Mutating a minibinder against a Bacteroidales DNA alkylation repair protein

The target was a DNA alkylation repair protein from Bacteroidales, or possibly one domain of it: MIEVFPINKESEQLFKEVSRRIFRLQNGRSLDSMERIGADTRGQIGASYLSLKNLAGQYRSDLKLAQLLWGTKKREEQIVACFLFPVQELITEKITQLISFSYNFEIAEYFGTLVLAQREDVEQLVNEYLHSDTPFLQAAALTAIGRSRIIRKANSPFTDSYIRNVDRNKFTDTHVQKIYERINIFLKDEKK

The starting binder was an 89-residue minibinder: MSDELLEEIEEKIKELFKKVEKEVEEGDPEEVIDLIKEFLEENKDLLDPEDVSDLLNSLKKHIYEVGMRGGDVDPSFYDYVFEEMDKLK

Predicted starting complex, target first:
Amino acid sequence: MIEVFPINKESEQLFKEVSRRIFRLQNGRSLDSMERIGADTRGQIGASYLSLKNLAGQYRSDLKLAQLLWGTKKREEQIVACFLFPVQELITEKITQLISFSYNFEIAEYFGTLVLAQREDVEQLVNEYLHSDTPFLQAAALTAIGRSRIIRKANSPFTDSYIRNVDRNKFTDTHVQKIYERINIFLKDEKK
Amino acid sequence: MSDELLEEIEEKIKELFKKVEKEVEEGDPEEVIDLIKEFLEENKDLLDPEDVSDLLNSLKKHIYEVGMRGGDVDPSFYDYVFEEMDKLK
């Protein structure tokens, strides 16, 4: 088990701490700061998603902390926030607002995978979002379908029949269309 | 092709799927493509174009299943890998 940083700090103090750590990952590390992490790992140079996931893993879920990070509307902060949201505590209207405030489609997809797909009411949320004209909501929903099929298997509400009945003509954004094409892999061995 | 060559290439394909699965879990799209390219080059005399197409489609399914099983593979991973795989057909 990886030791986590103390969770008894106030969320605002943790936000400042996490923000500084994210900043160091983005800008590299000073020569003095990399010696121990660099000696033990090879990933410190590439920064990226894996580094942000590992950083997030050092903190427990914390709604206020996640909301502060998400509110920055910065790529790296929103990635960390996706790992920190207490999934079951989010109300539906808040979920819609969060997805709509995504930095880009990449973030909407992470939210779909890490947050939306984990919800017990995922089918209701996806139904609403696929009928939305908002591309970020569509992207998160389609991504959640794919994740749900994999992690829930036969218990997923998104059956082959469900996926077959998704109206692709509603998706005008090319990134959303790419996500739609990914989930069709569940219908056939060959899609191209 | 002899039955022994067929069995050998089937074992090589199983090993390829295992190696690709590991690299997907580690989030390394360049290594996934390198593994596939190396396999195709080493076995080009044994695989016709239909065999290659079938293999690549099966690998795409495997890659997506492995990536979505973890739930945290970078979304651009699929775009890069699938586009590069289509170039190999």

The site lay mainly on target helices. From binder helix 3, Lys61, Tyr64, Glu65, Met68 and Arg69 covered a patch made of target Arg147, Ile150, Arg182, Ile185 and Phe186. The following binder loop passed target Tyr49 and Lys53, and helix 4 met target Glu106, Glu109, Tyr110, Lys178 and Arg182.

All structures and outcomes here were computed, so experiments might show something different. Each mutant was built on and compared with the best design so far, called the template.

The first mutant combined Y64F, F82P and E83D, and its predicted affinity trailed the template's by far. Binder Tyr64 had rested on target Arg182, Ile185 and Phe186, and binder Glu83 had formed a salt bridge with target Lys178. The mutant could not be placed reliably on the target. A proline at position 82 may have disrupted helix 4, though its effect could not be separated from the others.

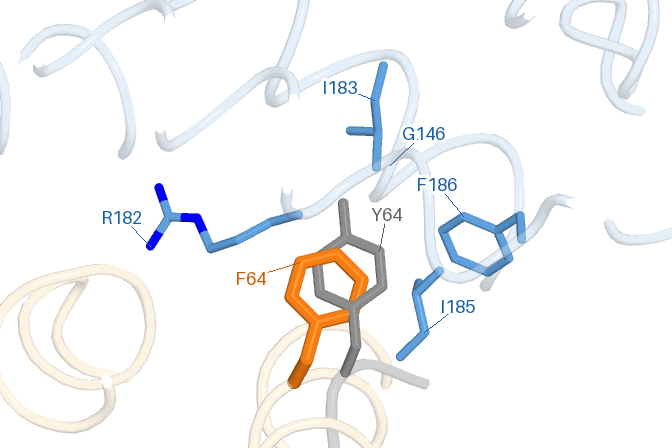
Binder Y64F near target Arg182, Ile185 and Phe186, with the old side chain gray, the new one orange and target residues blue. Throughout, dashed lines are the polar contacts of just the one model drawn; the description keeps to bonds found in a majority of the models.

For R69E with Y78F, the prediction was that binding stayed about the same. Binder Glu69 kept the backbone hydrogen bond to target Arg147 and the packing on target Ile150, neither of which requires a positive side chain. Binder Phe78 still lay against target Arg182, suggesting that the ring sufficed without its hydroxyl. The template was kept.

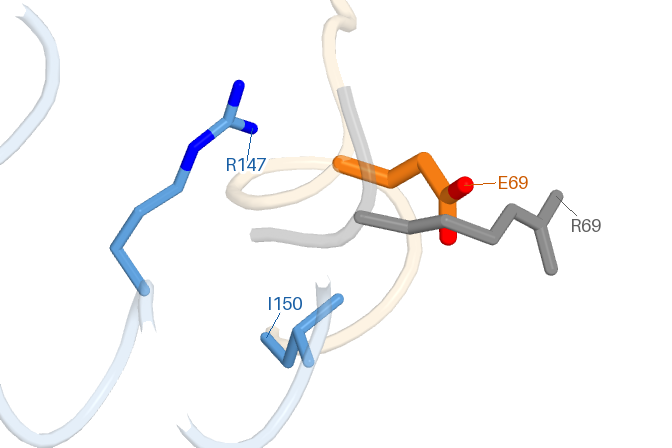
Binder R69E beside target Arg147 and Ile150.

The mutant carrying R69Q and K89R had a modelled affinity similar to the template's and was not adopted. Glutamine preserved the same contacts with target Arg147 and Ile150, again implying that charge mattered little at binder position 69. Position 89, at the binder's end, made no lasting target contact with either side chain.

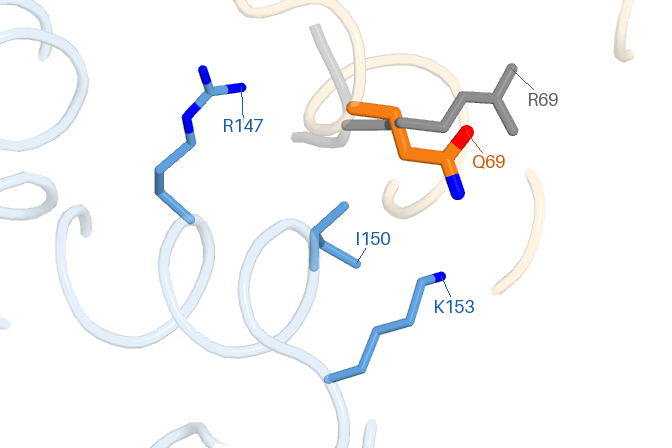
Binder R69Q with target Arg147, Ile150 and Lys153.

V73E and Y78A were evaluated together, and the computed effect on binding was unfavorable. Binder Val73 had only grazed target Tyr110, while binder Tyr78 had leaned on target Arg182. No dependable pose emerged, and the pair was dropped. Alanine removed the ring that phenylalanine had preserved, a plausible cost, although the new charge in the loop could also have contributed.

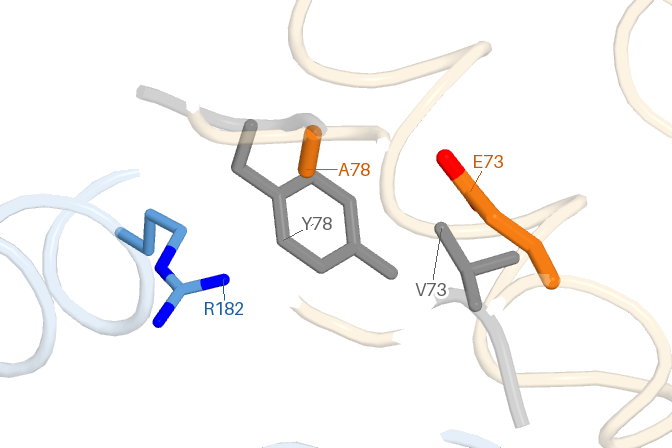
Binder Y78A and V73E with target Arg182.

The predicted affinity conferred by E83D and D86S roughly equalled that of the template, which stayed in place. On binder helix 4, the shorter Asp83 still formed the salt bridge to target Lys178, so either acid seemed to serve. Binder position 86 had no consistent partner before or after.

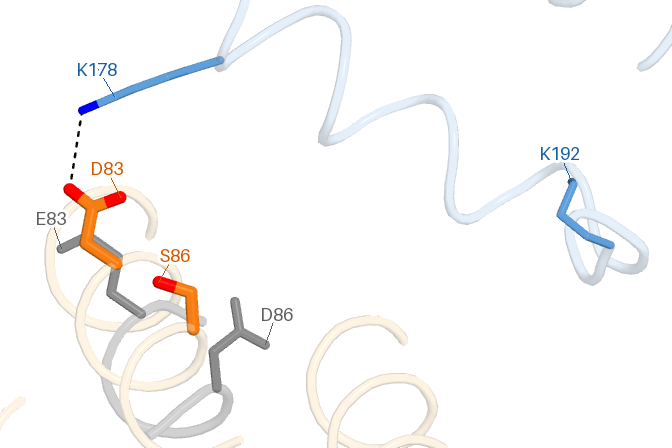
Binder E83D and D86S with target Lys178 and Lys192.

G27A, K61E and Y64F together were predicted to weaken binding greatly and were discarded. Binder Gly27 had made no steady contact, but Lys61 and Tyr64 on helix 3 had both packed against target Ile185. Reversing a charge and removing a hydroxyl there may have unsettled the patch, but without a credible pose the cause remained open.

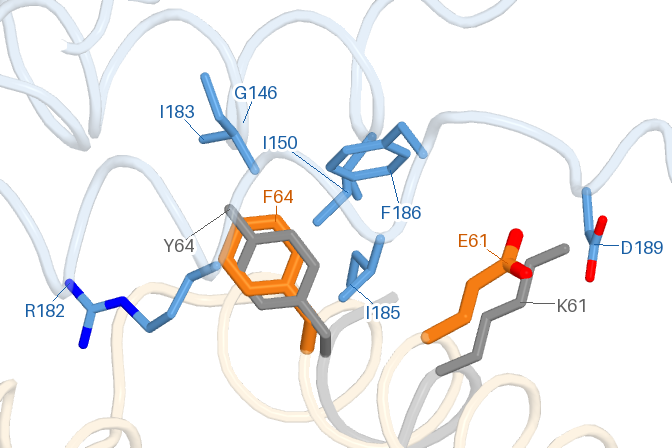
Binder Y64F and K61E near target Arg182, Ile185, Phe186 and Asp189.

The mutant with G70N, G71L and D72V had a far higher modelled affinity than the template. The two binder glycines had hardly reached the target. Now binder Asn70 made a backbone hydrogen bond to target Lys53, while binder Leu71 made backbone hydrogen bonds to target Tyr49 and Lys53 and nestled against Leu114 and Arg147. Binder Tyr64 also gained target Ile150. These additions apparently outweighed losing the salt bridge from binder Asp72 to target Lys53. The mutant became the template.

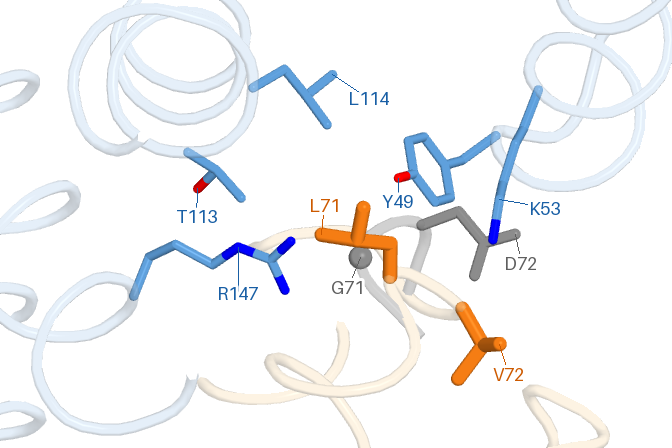
Binder D72V and G71L with target Tyr49, Lys53, Leu114 and Arg147, the old binder laid onto the new pose.

E65L and L71I were assessed next, and the prediction was unfavorable, so neither was kept. Binder Leu65 sat more closely on target Ile150 than glutamate had. Binder Ile71, however, packed only against target Tyr49, giving up leucine's backbone hydrogen bonds and its contacts with target Leu114 and Arg147. Isoleucine branches next to the backbone, which may have suited this loop poorly.

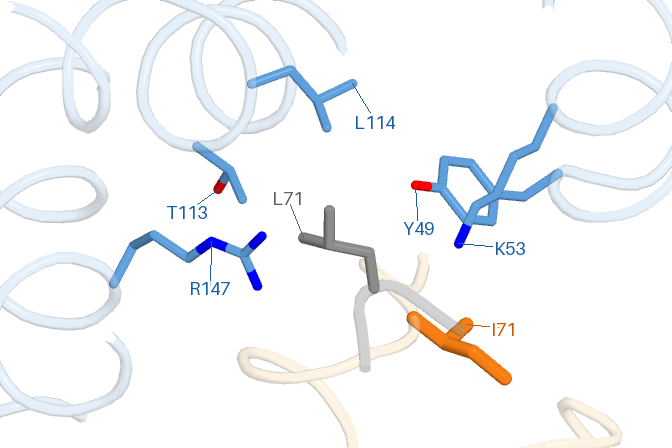
Binder L71I among target Tyr49, Lys53, Leu114 and Arg147.

With V72F and Y78N, computed affinity fell far below the template's. Binder Val72 had only brushed target Tyr49, Leu50 and Lys53, and the mutant had no trustworthy pose. A bulky ring may have crowded the loop, or asparagine may have failed to cover target Arg182 as binder Tyr78 had. Both mutations were dropped.

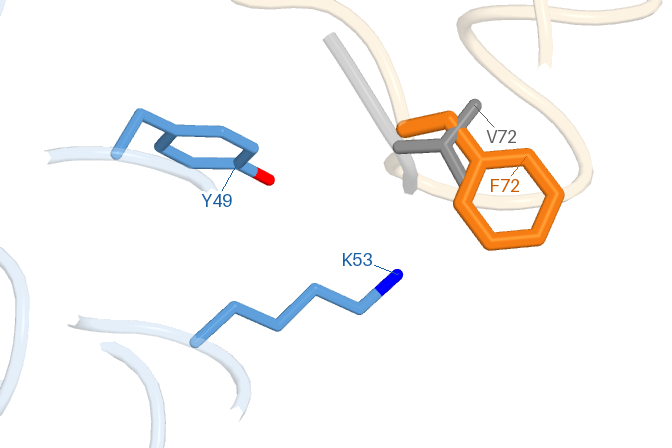
Binder V72F beside target Tyr49 and Lys53.

V73Y with Y80Q was predicted to weaken binding and was set aside. Where valine had scarcely met target Tyr49, binder Tyr73 hydrogen-bonded to target Glu109 and Arg182 and packed against Glu109, Tyr110 and Thr143. Binder position 80 had no steady contact either way, and binder Tyr64 lost target Ile150. The contacts did not readily explain the decline, a reminder that added interactions need not improve a design.

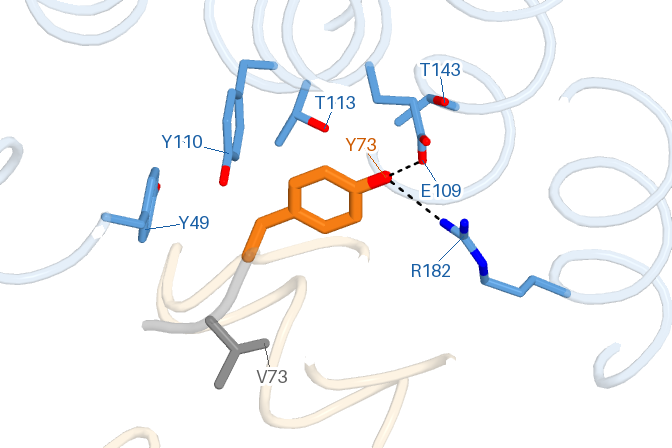
Binder V73Y with target Glu109, Tyr110, Thr143 and Arg182.

The mutant pairing Y64F with P75R had a far lower modelled affinity and was rejected. Binder Pro75, early in helix 4, had fitted against target Glu106, Glu109 and Tyr110. Arginine might seem a match for those acids, yet no reliable pose was found. Proline's compact shape may have mattered, but Y64F had also appeared in two earlier steep declines, never alone.

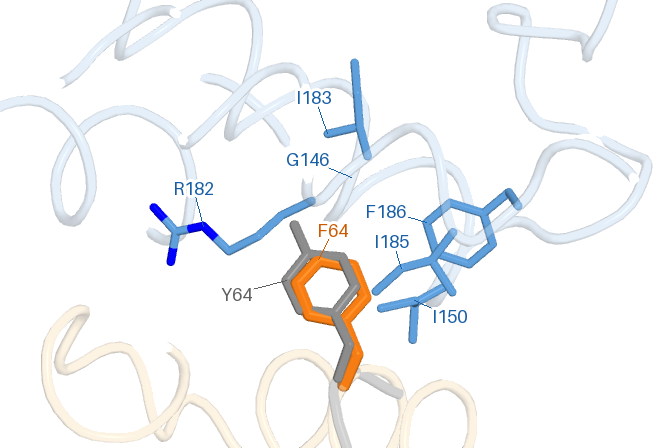
Binder Y64F among target Gly146, Ile150, Arg182, Ile185 and Phe186.

D74G and D79E were evaluated together, and the computed effect was favorable. Glycine removed a binder acid from beside target Glu106, at the price of most packing on target Tyr49 and Tyr110. On helix 4, binder Glu79 exchanged aspartate's salt bridge to target Arg182 for a salt bridge and packing with target Lys178. Either reduced repulsion or the new pairing could have helped. This mutant became the template.

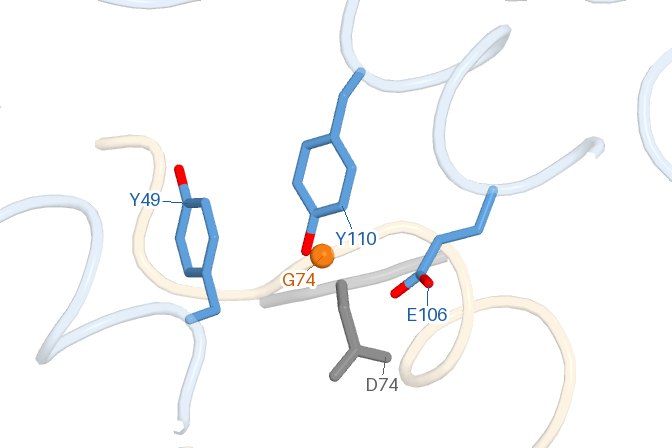
Binder D74G near target Tyr49, Glu106 and Tyr110.

The predicted affinity conferred by K60Y and P75K lagged far behind that of the template, which was retained. Binder Lys60 had lain against target Ile185, and the mutant could not be positioned with confidence. This second replacement of binder Pro75 by a long, positive residue hinted that fit against target Glu106, Glu109 and Tyr110 outweighed charge, though another mutation again clouded the inference.

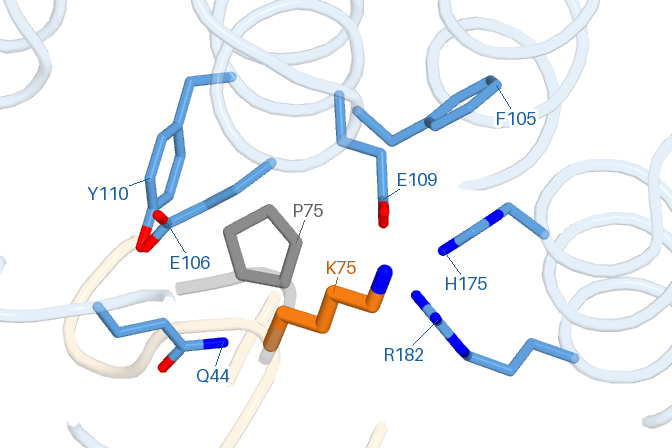
Binder P75K with target Glu106, Glu109 and Tyr110.

Y64W with G74D was expected from the calculation to weaken binding, and was not carried forward. Binder Trp64 added target Arg182 and Ile183 to tyrosine's contacts, and binder Asp74 hydrogen-bonded to target Tyr110 while returning its charge near Glu106. The binder shifted, its Leu71 leaving target Leu114 and Arg147 and its Tyr78 leaving target Arg182. Accommodating the larger ring may have cost packing elsewhere.

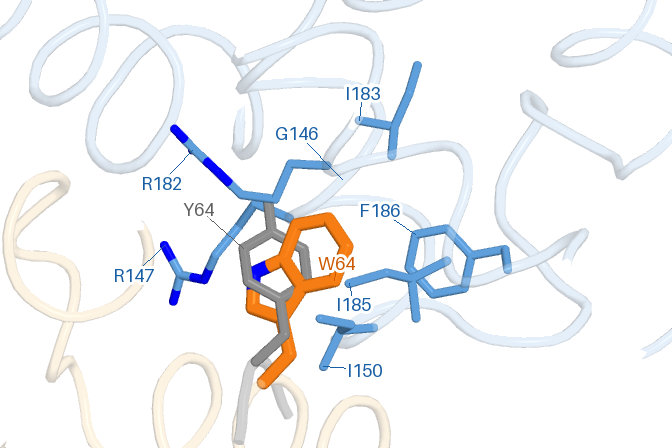
Binder Y64W among target Ile150, Arg182, Ile183, Ile185 and Phe186.

The mutant with G27A and L71G had a far lower computed affinity, leaving the template unchanged. Binder Gly71 lost the backbone hydrogen bonds to target Tyr49 and Lys53 and the packing on Leu114 and Arg147, and binder Tyr64 slipped off target Ile150. Because binder position 27 made no lasting contact, losing leucine was the likelier cause, though G27A could have affected the fold.

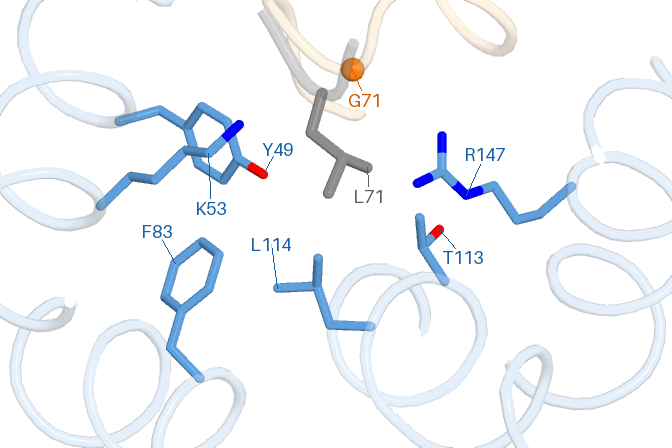
Binder L71G with target Tyr49, Lys53, Leu114 and Arg147.

M68V and R69I were assessed together, and the prediction was strongly unfavorable. Binder Val68 kept methionine's backbone hydrogen bond to target Arg147 and its packing on Arg147 and Ile150, while binder Ile69 made closer contact with target Ile150. These contacts did not account for the result. Adjacent beta-branched residues may have strained helix 3, and the pair was discarded.

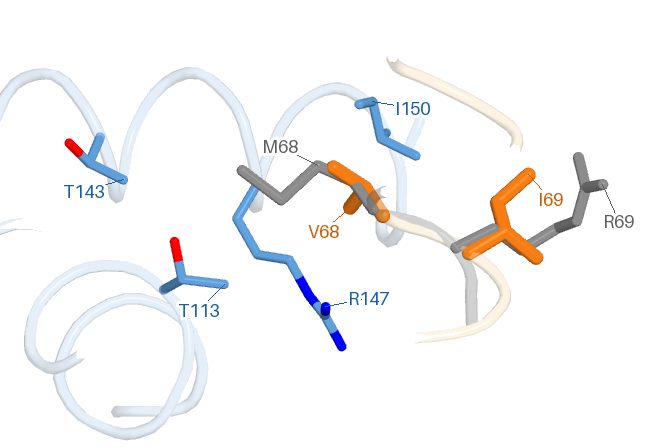
Binder M68V and R69I with target Thr113, Thr143, Arg147 and Ile150.

The predicted affinity conferred by K60L and G74D exceeded the template's. Binder Leu60 packed against target Ile185 as lysine had, now with a fully nonpolar side chain. Binder Asp74 met target Tyr49 and hydrogen-bonded to Tyr110, despite nearby Glu106. The pose shifted, bringing binder Asp54 onto target Lys191 and binder Asn57 onto target Ile185 and Lys188. Binder Leu71 lost its hydrogen bond to target Lys53 and its packing on Leu114 and Arg147. Since G74D had also accompanied a decline, leucine was the likelier contributor, but it was never tested alone. This mutant became the template.

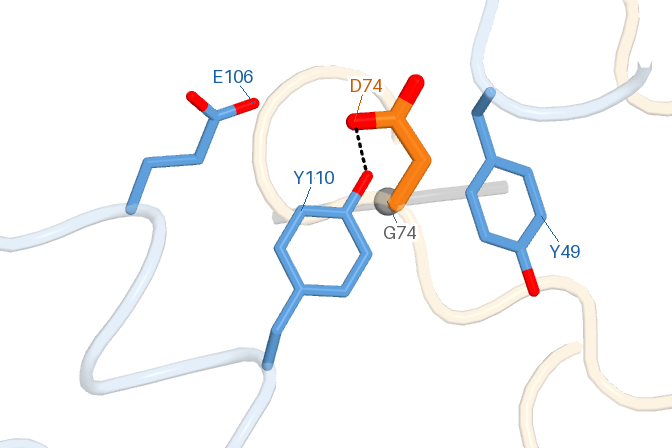
Binder G74D near target Tyr49, Glu106 and Tyr110.

D54N, K61M and F82L were predicted to weaken binding severely and were not kept. In the template, binder Asp54 touched target Lys191, binder Lys61 formed a salt bridge with target Glu190 while lying along Ile185 and Phe186, and binder Phe82 covered target Arg182 and Ile185. Losing the charge pair or the ring could have mattered, but no reliable pose was available to show how.

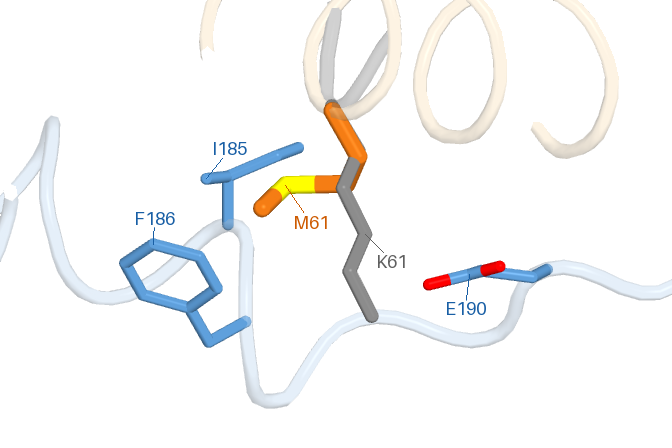
Binder K61M with target Ile185, Phe186 and Glu190, the mutant laid onto the earlier design's pose.

The best design overall carried K60L, G70N, G71L, D72V and D79E, and was predicted to bind far better than the start, through a confidently modelled interface: MSDELLEEIEEKIKELFKKVEKEVEEGDPEEVIDLIKEFLEENKDLLDPEDVSDLLNSLLKHIYEVGMRNLVVDPSFYEYVFEEMDKLK

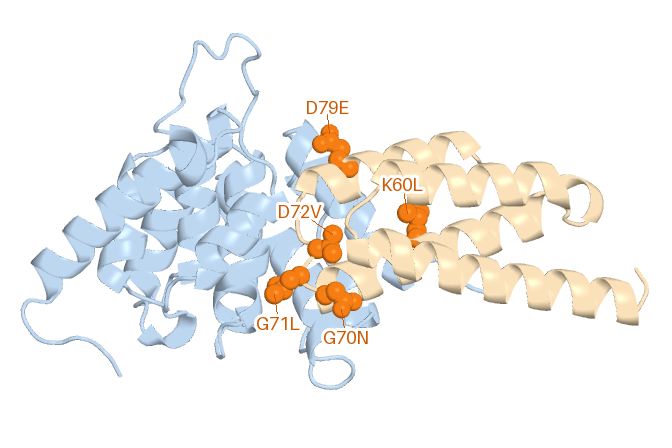
The final complex, with the target pale blue, the binder pale orange and side chains that differ from the start as orange spheres.

The predictions favored a binder that covered target Ile150, Ile185 and Phe186 with largely nonpolar surface, supplied by binder Leu60, Tyr64, Met68 and Phe82. They also favored complementary charges nearby, with binder Lys61 facing target Glu190 and acids at binder positions 79 and 83 facing target Lys178. On helix 4, the better designs kept Pro75 against target Glu106, Glu109 and Tyr110, and an aromatic ring at position 78 against target Arg182.

In and beside the binder loop, the predictions preferred Asn70, Leu71 and Val72 as a set, with the best evidence for leucine, whose backbone hydrogen bond to target Tyr49 survived the last shift. Binder Val73 ended up against target Tyr49, Tyr110, Thr113 and Leu114, while position 74 accepted glycine or aspartate depending on context.

The changes to avoid in the binder, all inferred from combined mutations, were glycine or isoleucine at 71, replacing Tyr64 or Lys61, long positive residues at 75, losing the ring at 78 or 82, glutamate or tyrosine at 73, and paired beta-branched residues at 68 and 69.